Student: What chemical problem does this site on the HEPN domain-containing protein pose?

Tutor: It mixes oily side chains, which favor burial, with acidic and basic ones, which need water or a suitable partner. A binder has to accommodate both across helices and loops. The structures here are models, so every effect on binding is a prediction too.

Student: The target sequence is MRLEFMEKKSRFDEFEQEYRDSKAYLRRSRQFQAEGQDHNVVFNVASLALERYLVALCYLYDMEPYNHNYTCLMDTVEMFMDVPEELNKEIRSLDEIFGICSIDDYYHGEPELSDANRILSMCDAVEGLFDQEKISSIRKSLKIMESEL

The starting minibinder, with two helices joined by a loop, is MDDDEEEEEEEELQKLIKLLQELKKARGPGSPGSPEAREREIRILRRKMKEALRKLVKHDEENQ

Folding the sequences together gives this model.
Amino acid sequence: MRLEFMEKKSRFDEFEQEYRDSKAYLRRSRQFQAEGQDHNVVFNVASLALERYLVALCYLYDMEPYNHNYTCLMDTVEMFMDVPEELNKEIRSLDEIFGICSIDDYYHGEPELSDANRILSMCDAVEGLFDQEKISSIRKSLKIMESEL
Amino acid sequence: MDDDEEEEEEEELQKLIKLLQELKKARGPGSPGSPEAREREIRILRRKMKEALRKLVKHDEENQ
């Protein structure tokens, strides 16, 4: 009971940290855009937000992705949910086209303004994949377990 | 973190993003270096970007 609680709480705390970071990174990227910062800054900050969102999503379902590139993250997400096909393709394309974490030996394109807007939209779409009832249920379960120690 | 420290972290983040873009541009035809070395440098830069951004985010949370 006590060991099981500590392990479950530790995993949920990691999820909460990643989820909080993903939302904050996205907010910062949108702030940079509103301030008129270069779209490369907006795009790259949003790419970090998207990575954190996908890691958080994996942690919510007790999955540890092998790698944090988008292809590997989406392979992991597909193990526990149906991702809308267009969203899935767009996220994977970030590795294929822009080489954000690629090891390929070819020239990758630079993001344009429209790409910054697209990745911001991808973050919004991924936020929509989070099951708030599941999050609330886990939090309540942990409070009950803690009170019974 | 005060306004000066926040500005310094924003400048660091922008510098790291610029370095990342220069690293990617150096891949053009005839570029030297191994793919593995480039990938390692990209990972290091992205890690530093996350560290800078986390400091900015912590500052934002403390002021809300």

The first trial gives the binder glutamine in place of Glu39 and lysine in place of Asp60. What is the expected effect?

Tutor: Binding is expected to diminish. Gln39 keeps its contact with target Ile103 and adds a hydrogen bond to that residue's backbone. But Asp60 forms a salt bridge with target Arg28, whereas Lys60 puts positive charge beside it, a likely cost.

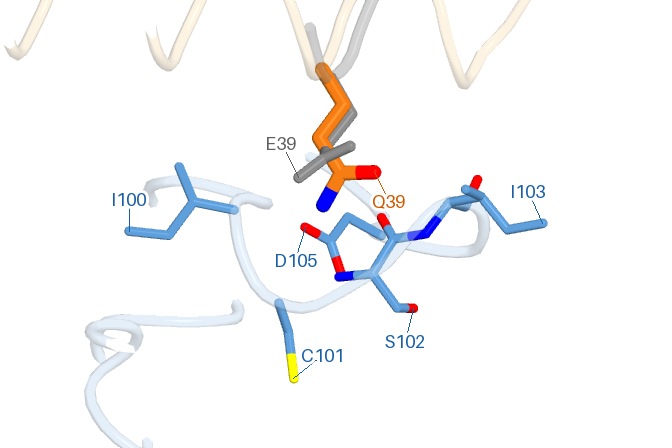
Glutamine in place of Glu39 near target Ile103, with the old side chain gray, the new one orange and target residues blue. Each close-up shows one of several predicted models, with close polar atoms joined by dashes; the text goes by what most predictions agree on, which may be fewer bonds.

Student: With methionine in place of Arg27 and valine in place of Ile42, does the binder hold on as well?

Tutor: No, far less well in the prediction, which finds no reliable pose. Binder Arg27 lies against target Asp105 and Tyr106 and hydrogen-bonds to the Asp105 backbone, which methionine's side chain cannot do. Ile42 only grazes target Ile100 and Ser102. Either change could be responsible.

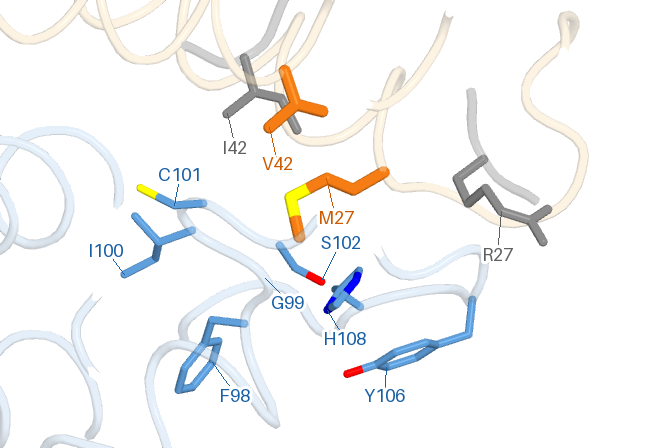
Methionine in place of Arg27 and valine in place of Ile42, overlaid on the earlier pose near target Ile100 and Tyr106.

Student: Would glutamine in place of Leu20 and arginine in place of Lys25 loosen the hold?

Tutor: No, the predicted hold is about the same, so the starting design stays. Leu20 only brushes target Asn44, while Gln20 rests against Asn40 and Val41. Arg25 loses Lys25's salt bridge to target Glu110. The pose shifts, and the gains and losses may cancel.

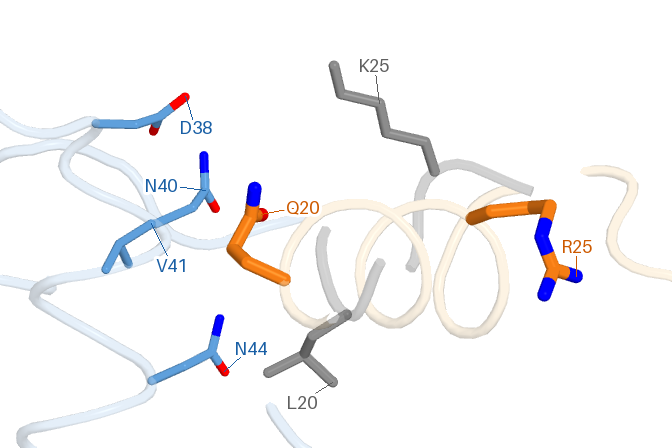
Glutamine in place of Leu20 and arginine in place of Lys25 near target Asn40 and Val41, with the old binder overlaid on the new pose.

Student: With lysine in place of Arg38 and glutamate in place of Lys50, would binding get stronger?

Tutor: Yes, it is predicted to, and both changes carry forward. Lys50, on the second helix, pairs with target Glu51 but sits near positive Arg52. Glu50 pairs with Arg52 and hydrogen-bonds to target Tyr25. Neither residue at binder position 38 makes a lasting contact, so the charge reversal is the likelier cause, though it isn't tested alone. The pose also shifts, with binder Glu9 taking over the salt bridge to target Arg28 from Glu6 and Glu10.

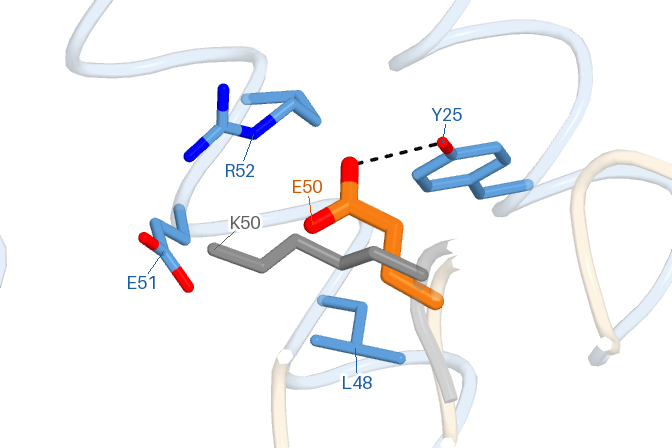
Glutamate in place of Lys50, with target Tyr25, Glu51 and Arg52.

Student: Phenylalanine in place of Leu20 and arginine in place of Gly28: gain, loss or wash?

Tutor: A predicted loss against the new best design so far. Leu20, on the first helix, now sits against target Asn40, Val41 and Asn44, and the ring gives up Val41. The new loop arginine only skims target Tyr107 and Glu110, apparently offering little in return.

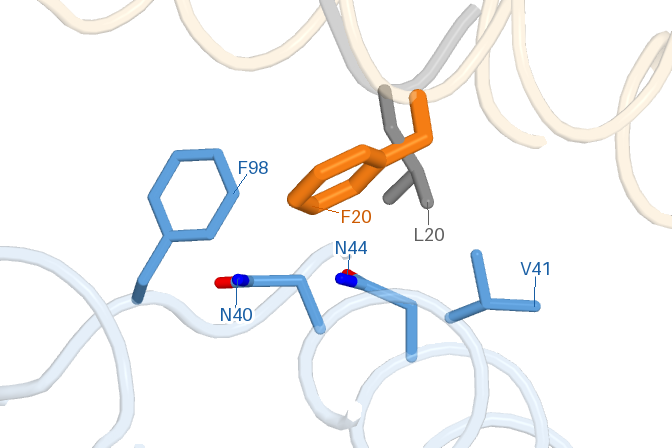
Phenylalanine in place of Leu20, with target Asn40, Val41 and Asn44.

Student: What should I expect from valine in place of Leu20 and glutamate in place of Arg54?

Tutor: Enhanced binding is expected, and this becomes the best design so far. Val20 keeps target Asn40 and Val41, while the pose shifts and binder Ile17 meets target Phe32, Gln37 and Val41. Glu54 gives up a hydrogen bond to target Tyr25 but removes a positive charge near Arg52. Better fit and less repulsion could both contribute.

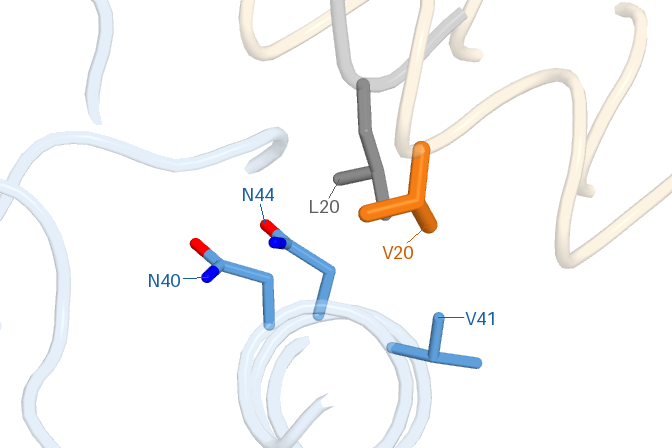
Valine in place of Leu20, with target Asn40, Val41 and Asn44.

Student: Does the hold stay as good with arginine in place of Gly28 and tryptophan in place of Arg46?

Tutor: No, it is modelled as weaker. Arg46 lays its chain against target Leu48 and Ile100 and pairs its charged tip with Glu51. Tryptophan keeps the nonpolar contacts but cannot form that salt bridge. The loop arginine only grazes target Glu110, and binder Ile17 loses its contacts as the pose moves.

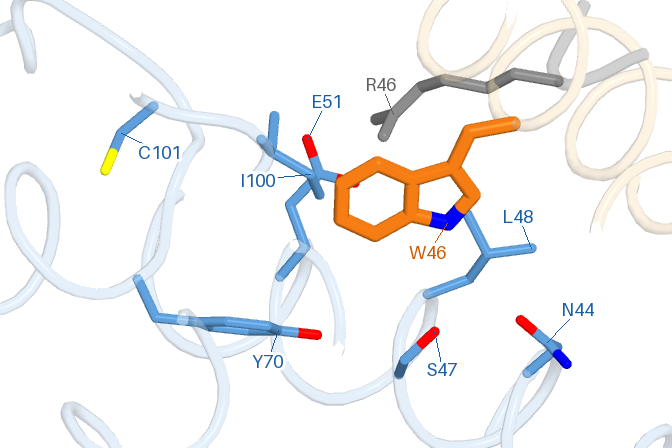
Tryptophan in place of Arg46, with target Leu48, Glu51 and Ile100.

Student: Would you expect phenylalanine in place of Val20 and leucine in place of Ile42 to loosen the hold?

Tutor: Yes, the predicted hold loosens greatly. Phe20 leaves target Asn40 and Val41 for Phe98 and Ile100, while Leu42 keeps target Ile103 but loses Phe98. Binder Leu16 and Ile17 come off target Phe32, suggesting that the first helix is displaced.

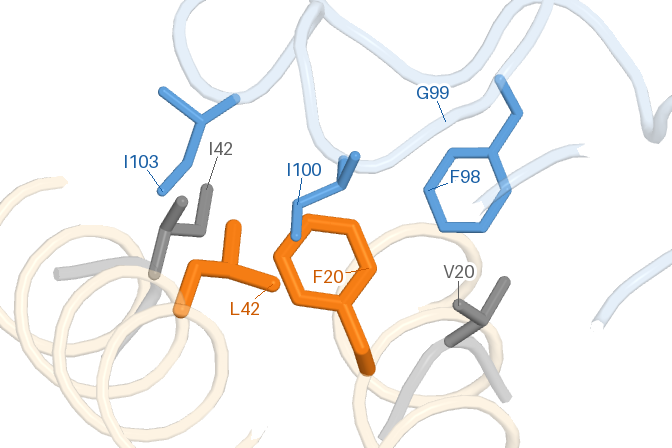
Phenylalanine in place of Val20 and leucine in place of Ile42 near target Phe98 and Ile103, with the old binder overlaid on the new pose.

Student: Would phenylalanine in place of Val20 with lysine in place of Glu54 strengthen binding?

Tutor: No, it is computed to weaken sharply. Phe20 reaches target Val41, Asn44 and Val45, but binder Ile17 loses Phe32 and Val41, so the ring may gain contacts at its neighbor's expense. Lys54 rests on target Tyr25 and restores positive charge to a position that may not suit it.

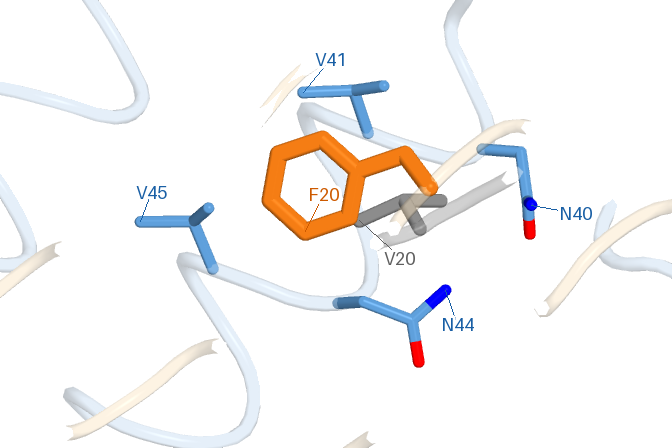
Phenylalanine in place of Val20, with target Val41, Asn44 and Val45.

Student: A quick check on phenylalanine in place of Val20 with tryptophan in place of Arg46: gain, loss or wash?

Tutor: A large predicted loss, with no trustworthy pose from which to read contacts. Bulky rings replace both the compact residue beside target Val41 and the salt-bridge partner of target Glu51, so crowding and lost charge pairing are both plausible.

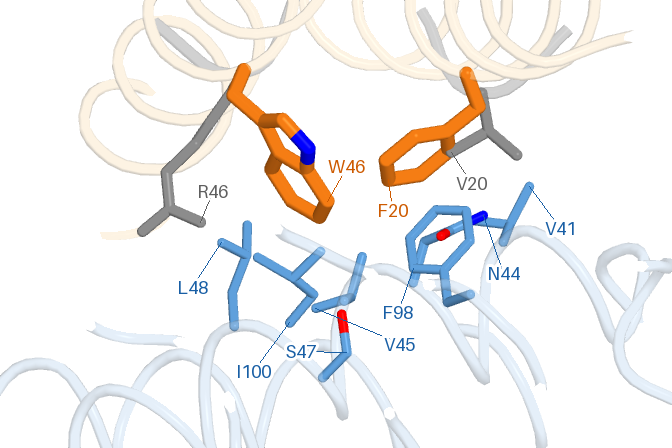
Tryptophan in place of Arg46 and phenylalanine in place of Val20, with target Val41, Leu48 and Ile100.

Student: How should aspartate in place of Leu56 and tryptophan in place of Val57 affect binding?

Tutor: They are expected to diminish it. Leu56 leans on target Arg28, but Asp56 makes no stable contact despite its complementary charge. Trp57 spreads beyond target Tyr25 to Asp21 and Ala24, yet the pose shifts and binder Ile17 loses target Phe32 and Gln37.

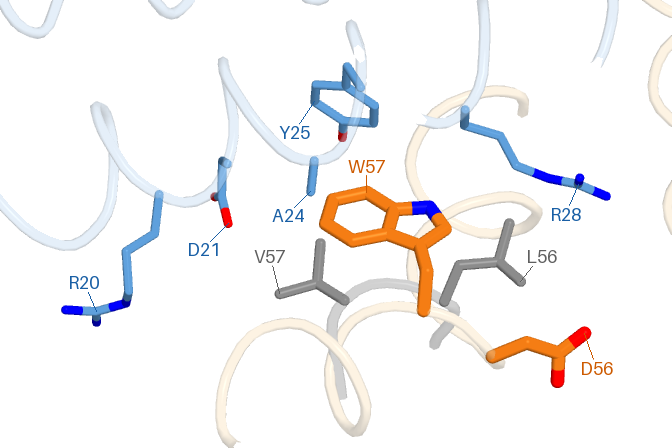
Tryptophan in place of Val57 and aspartate in place of Leu56, with target Ala24, Tyr25 and Arg28.

Student: With alanine in place of Val20 and histidine in place of Glu50, does it hold on as well?

Tutor: No, the modelled hold is much poorer. Ala20 stays against target Asn40 and Val41 but has less surface to offer. His50 hydrogen-bonds to target Tyr25 and touches Arg52, but histidine cannot supply the negative charge for Glu50's salt bridge, which may matter more.

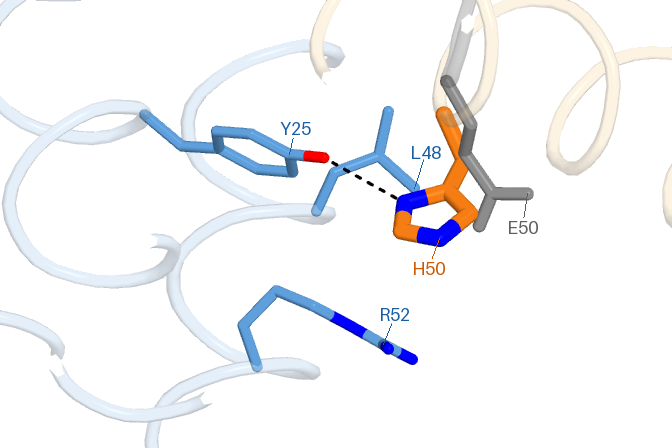
Histidine in place of Glu50, with target Tyr25, Leu48 and Arg52.

Student: Would glycine in place of Glu9 and glutamate in place of Asp60 loosen the hold?

Tutor: Yes, considerably, according to the prediction. Glu60 retains Asp60's salt bridges to target Arg27 and Arg28, but Gly9 loses the first helix's bridge to Arg28. Glycine also tends to destabilize helices, making it the likelier culprit, though the two changes aren't separated.

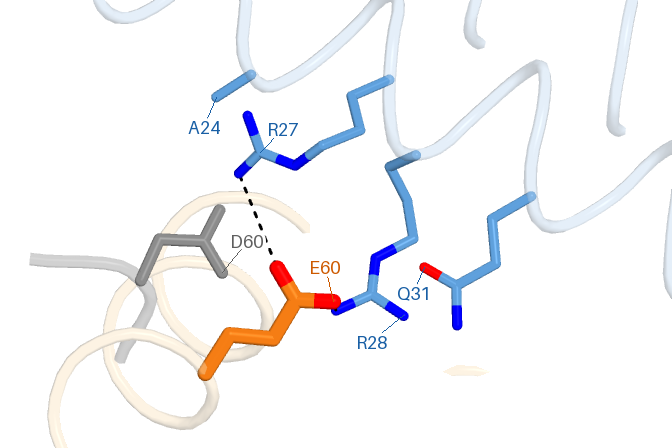
Glutamate in place of Asp60, with target Arg27 and Arg28.

Student: If the binder carried arginine in place of Ile17 and tyrosine in place of Arg27, would binding strengthen?

Tutor: No, it is predicted to weaken greatly. Arg17 hydrogen-bonds to target Gln37 but abandons Phe32 and Val41, which probably suit a nonpolar partner. In the binder's loop, Tyr27 keeps target Phe98 but loses arginine's contact with Glu110 and its hydrogen bond to the His108 backbone.

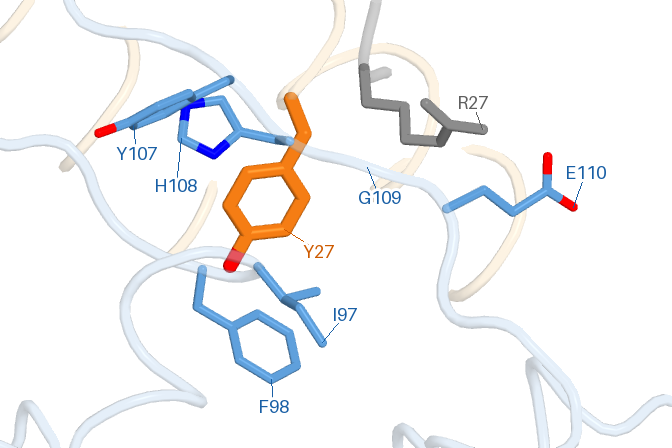
Tyrosine in place of Arg27, with target Phe98, His108 and Glu110.

Student: Leucine in place of Arg27 and tyrosine in place of Glu50: gain, loss or wash?

Tutor: A heavy loss in the model. Leu27 touches only target Phe98 and has no polar tip for the His108 backbone. Tyr50 contacts target Tyr25, Leu48, Glu51 and Arg52, even hydrogen-bonding to Glu51, but forfeits the Arg52 salt bridge. Broader contact does not appear to make up for the lost pairings.

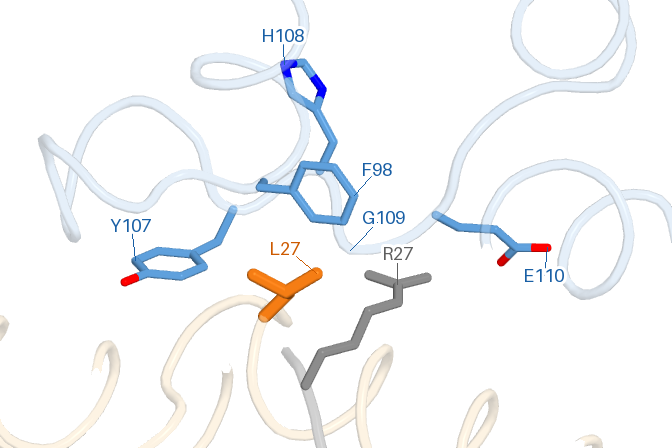
Leucine in place of Arg27, with target Phe98, His108 and Glu110.

Student: What is the expected effect of methionine in place of Glu9 and tryptophan in place of Glu61?

Tutor: Binding is expected to drop. Glu9 pairs with target Arg28 and Glu61 with target Arg20, while neither replacement stays in contact. These positions seem to call for negative charge.

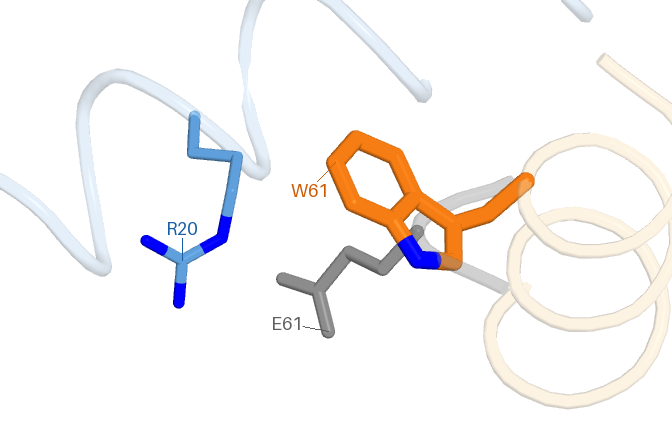
Tryptophan in place of Glu61, with target Arg20.

Student: Does the binder hold on as well with alanine in place of Val20 and alanine in place of Leu53?

Tutor: No, its predicted hold is far weaker. Ala20 keeps target Asn40 but loses Val41, and Ala53 still meets target Tyr25 with a much smaller side chain. Trimming both helices probably leaves the interface underfilled.

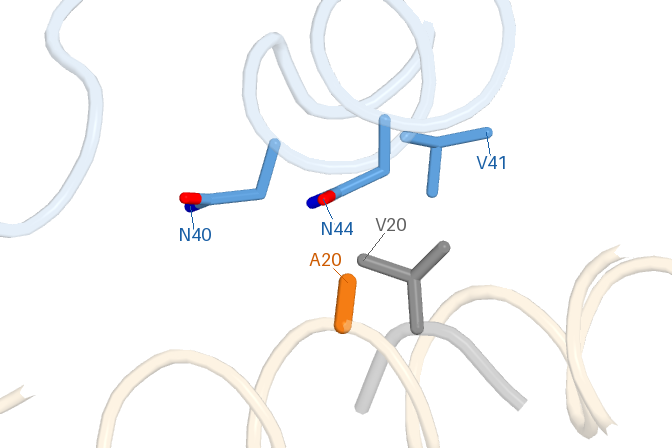
Alanine in place of Val20, with target Asn40, Val41 and Asn44.

Student: Would isoleucine in place of Leu23 and proline in place of Glu50 loosen the hold?

Tutor: Yes, severely in the prediction, and no dependable pose emerges. Leu23 nestles against target Phe98, Gly99 and Ile100, where isoleucine's different branching might fit less well. Proline removes the partner of target Arg52 and may kink the second helix.

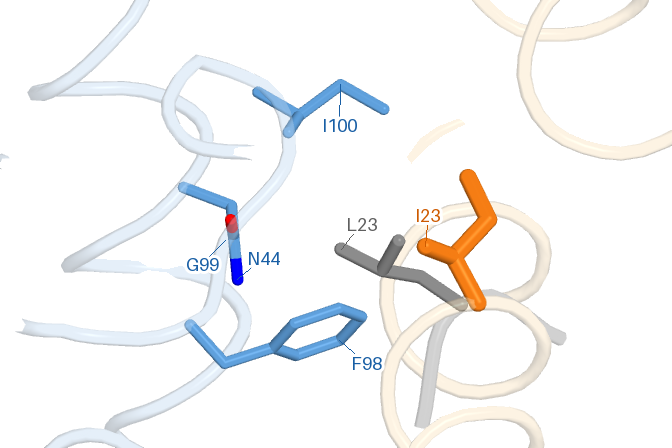
Isoleucine in place of Leu23, overlaid on the earlier pose near target Phe98, Gly99 and Ile100.

Student: Which design comes out best overall?

Tutor: The one carrying Val20, Lys38, Glu50 and Glu54. It is predicted to bind far better than the starting design, and its interface is modelled with confidence. Its sequence is MDDDEEEEEEEELQKLIKLVQELKKARGPGSPGSPEAKEREIRILRRKMEEALEKLVKHDEENQ

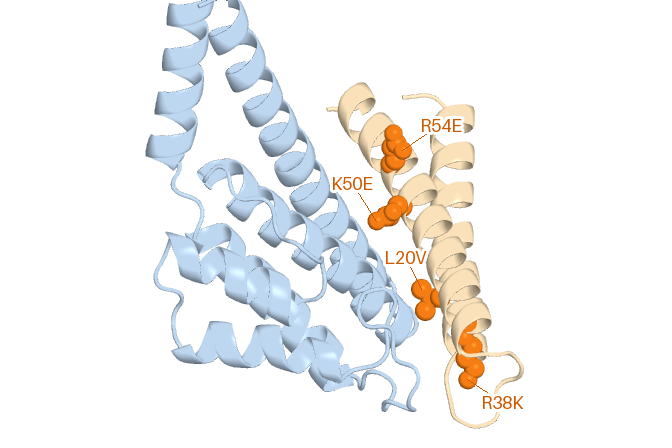
The final complex, with the target pale blue, the binder pale orange and the side chains that differ from the start as orange spheres.

Student: So what does this target want from a binder?

Tutor: The predictions favor well-fitted nonpolar side chains framed by matched charges, although paired changes leave each position's share uncertain. Binder Leu13, Leu16 and Ile17 cover target Phe32, Val20 sits against Asn40 and Val41, and Leu23, Ile42 and Met49 meet the stretch from Phe98 to Ile103. Binder Leu53 and Val57 rest on target Tyr25.

They favor acids at binder positions 9, 50, 60 and 61, facing the target's arginines. They also favor arginine at binder positions 27 and 46, where a long chain makes nonpolar contact and the tip reaches the target's His108 backbone or Glu51, respectively.

The predictions argue against positive charge near target Arg28 or Arg52, phenylalanine or alanine at binder position 20, and glycine or proline at these helical contacts. They also discourage trading a salt bridge for a large ring, even one that touches more of the target.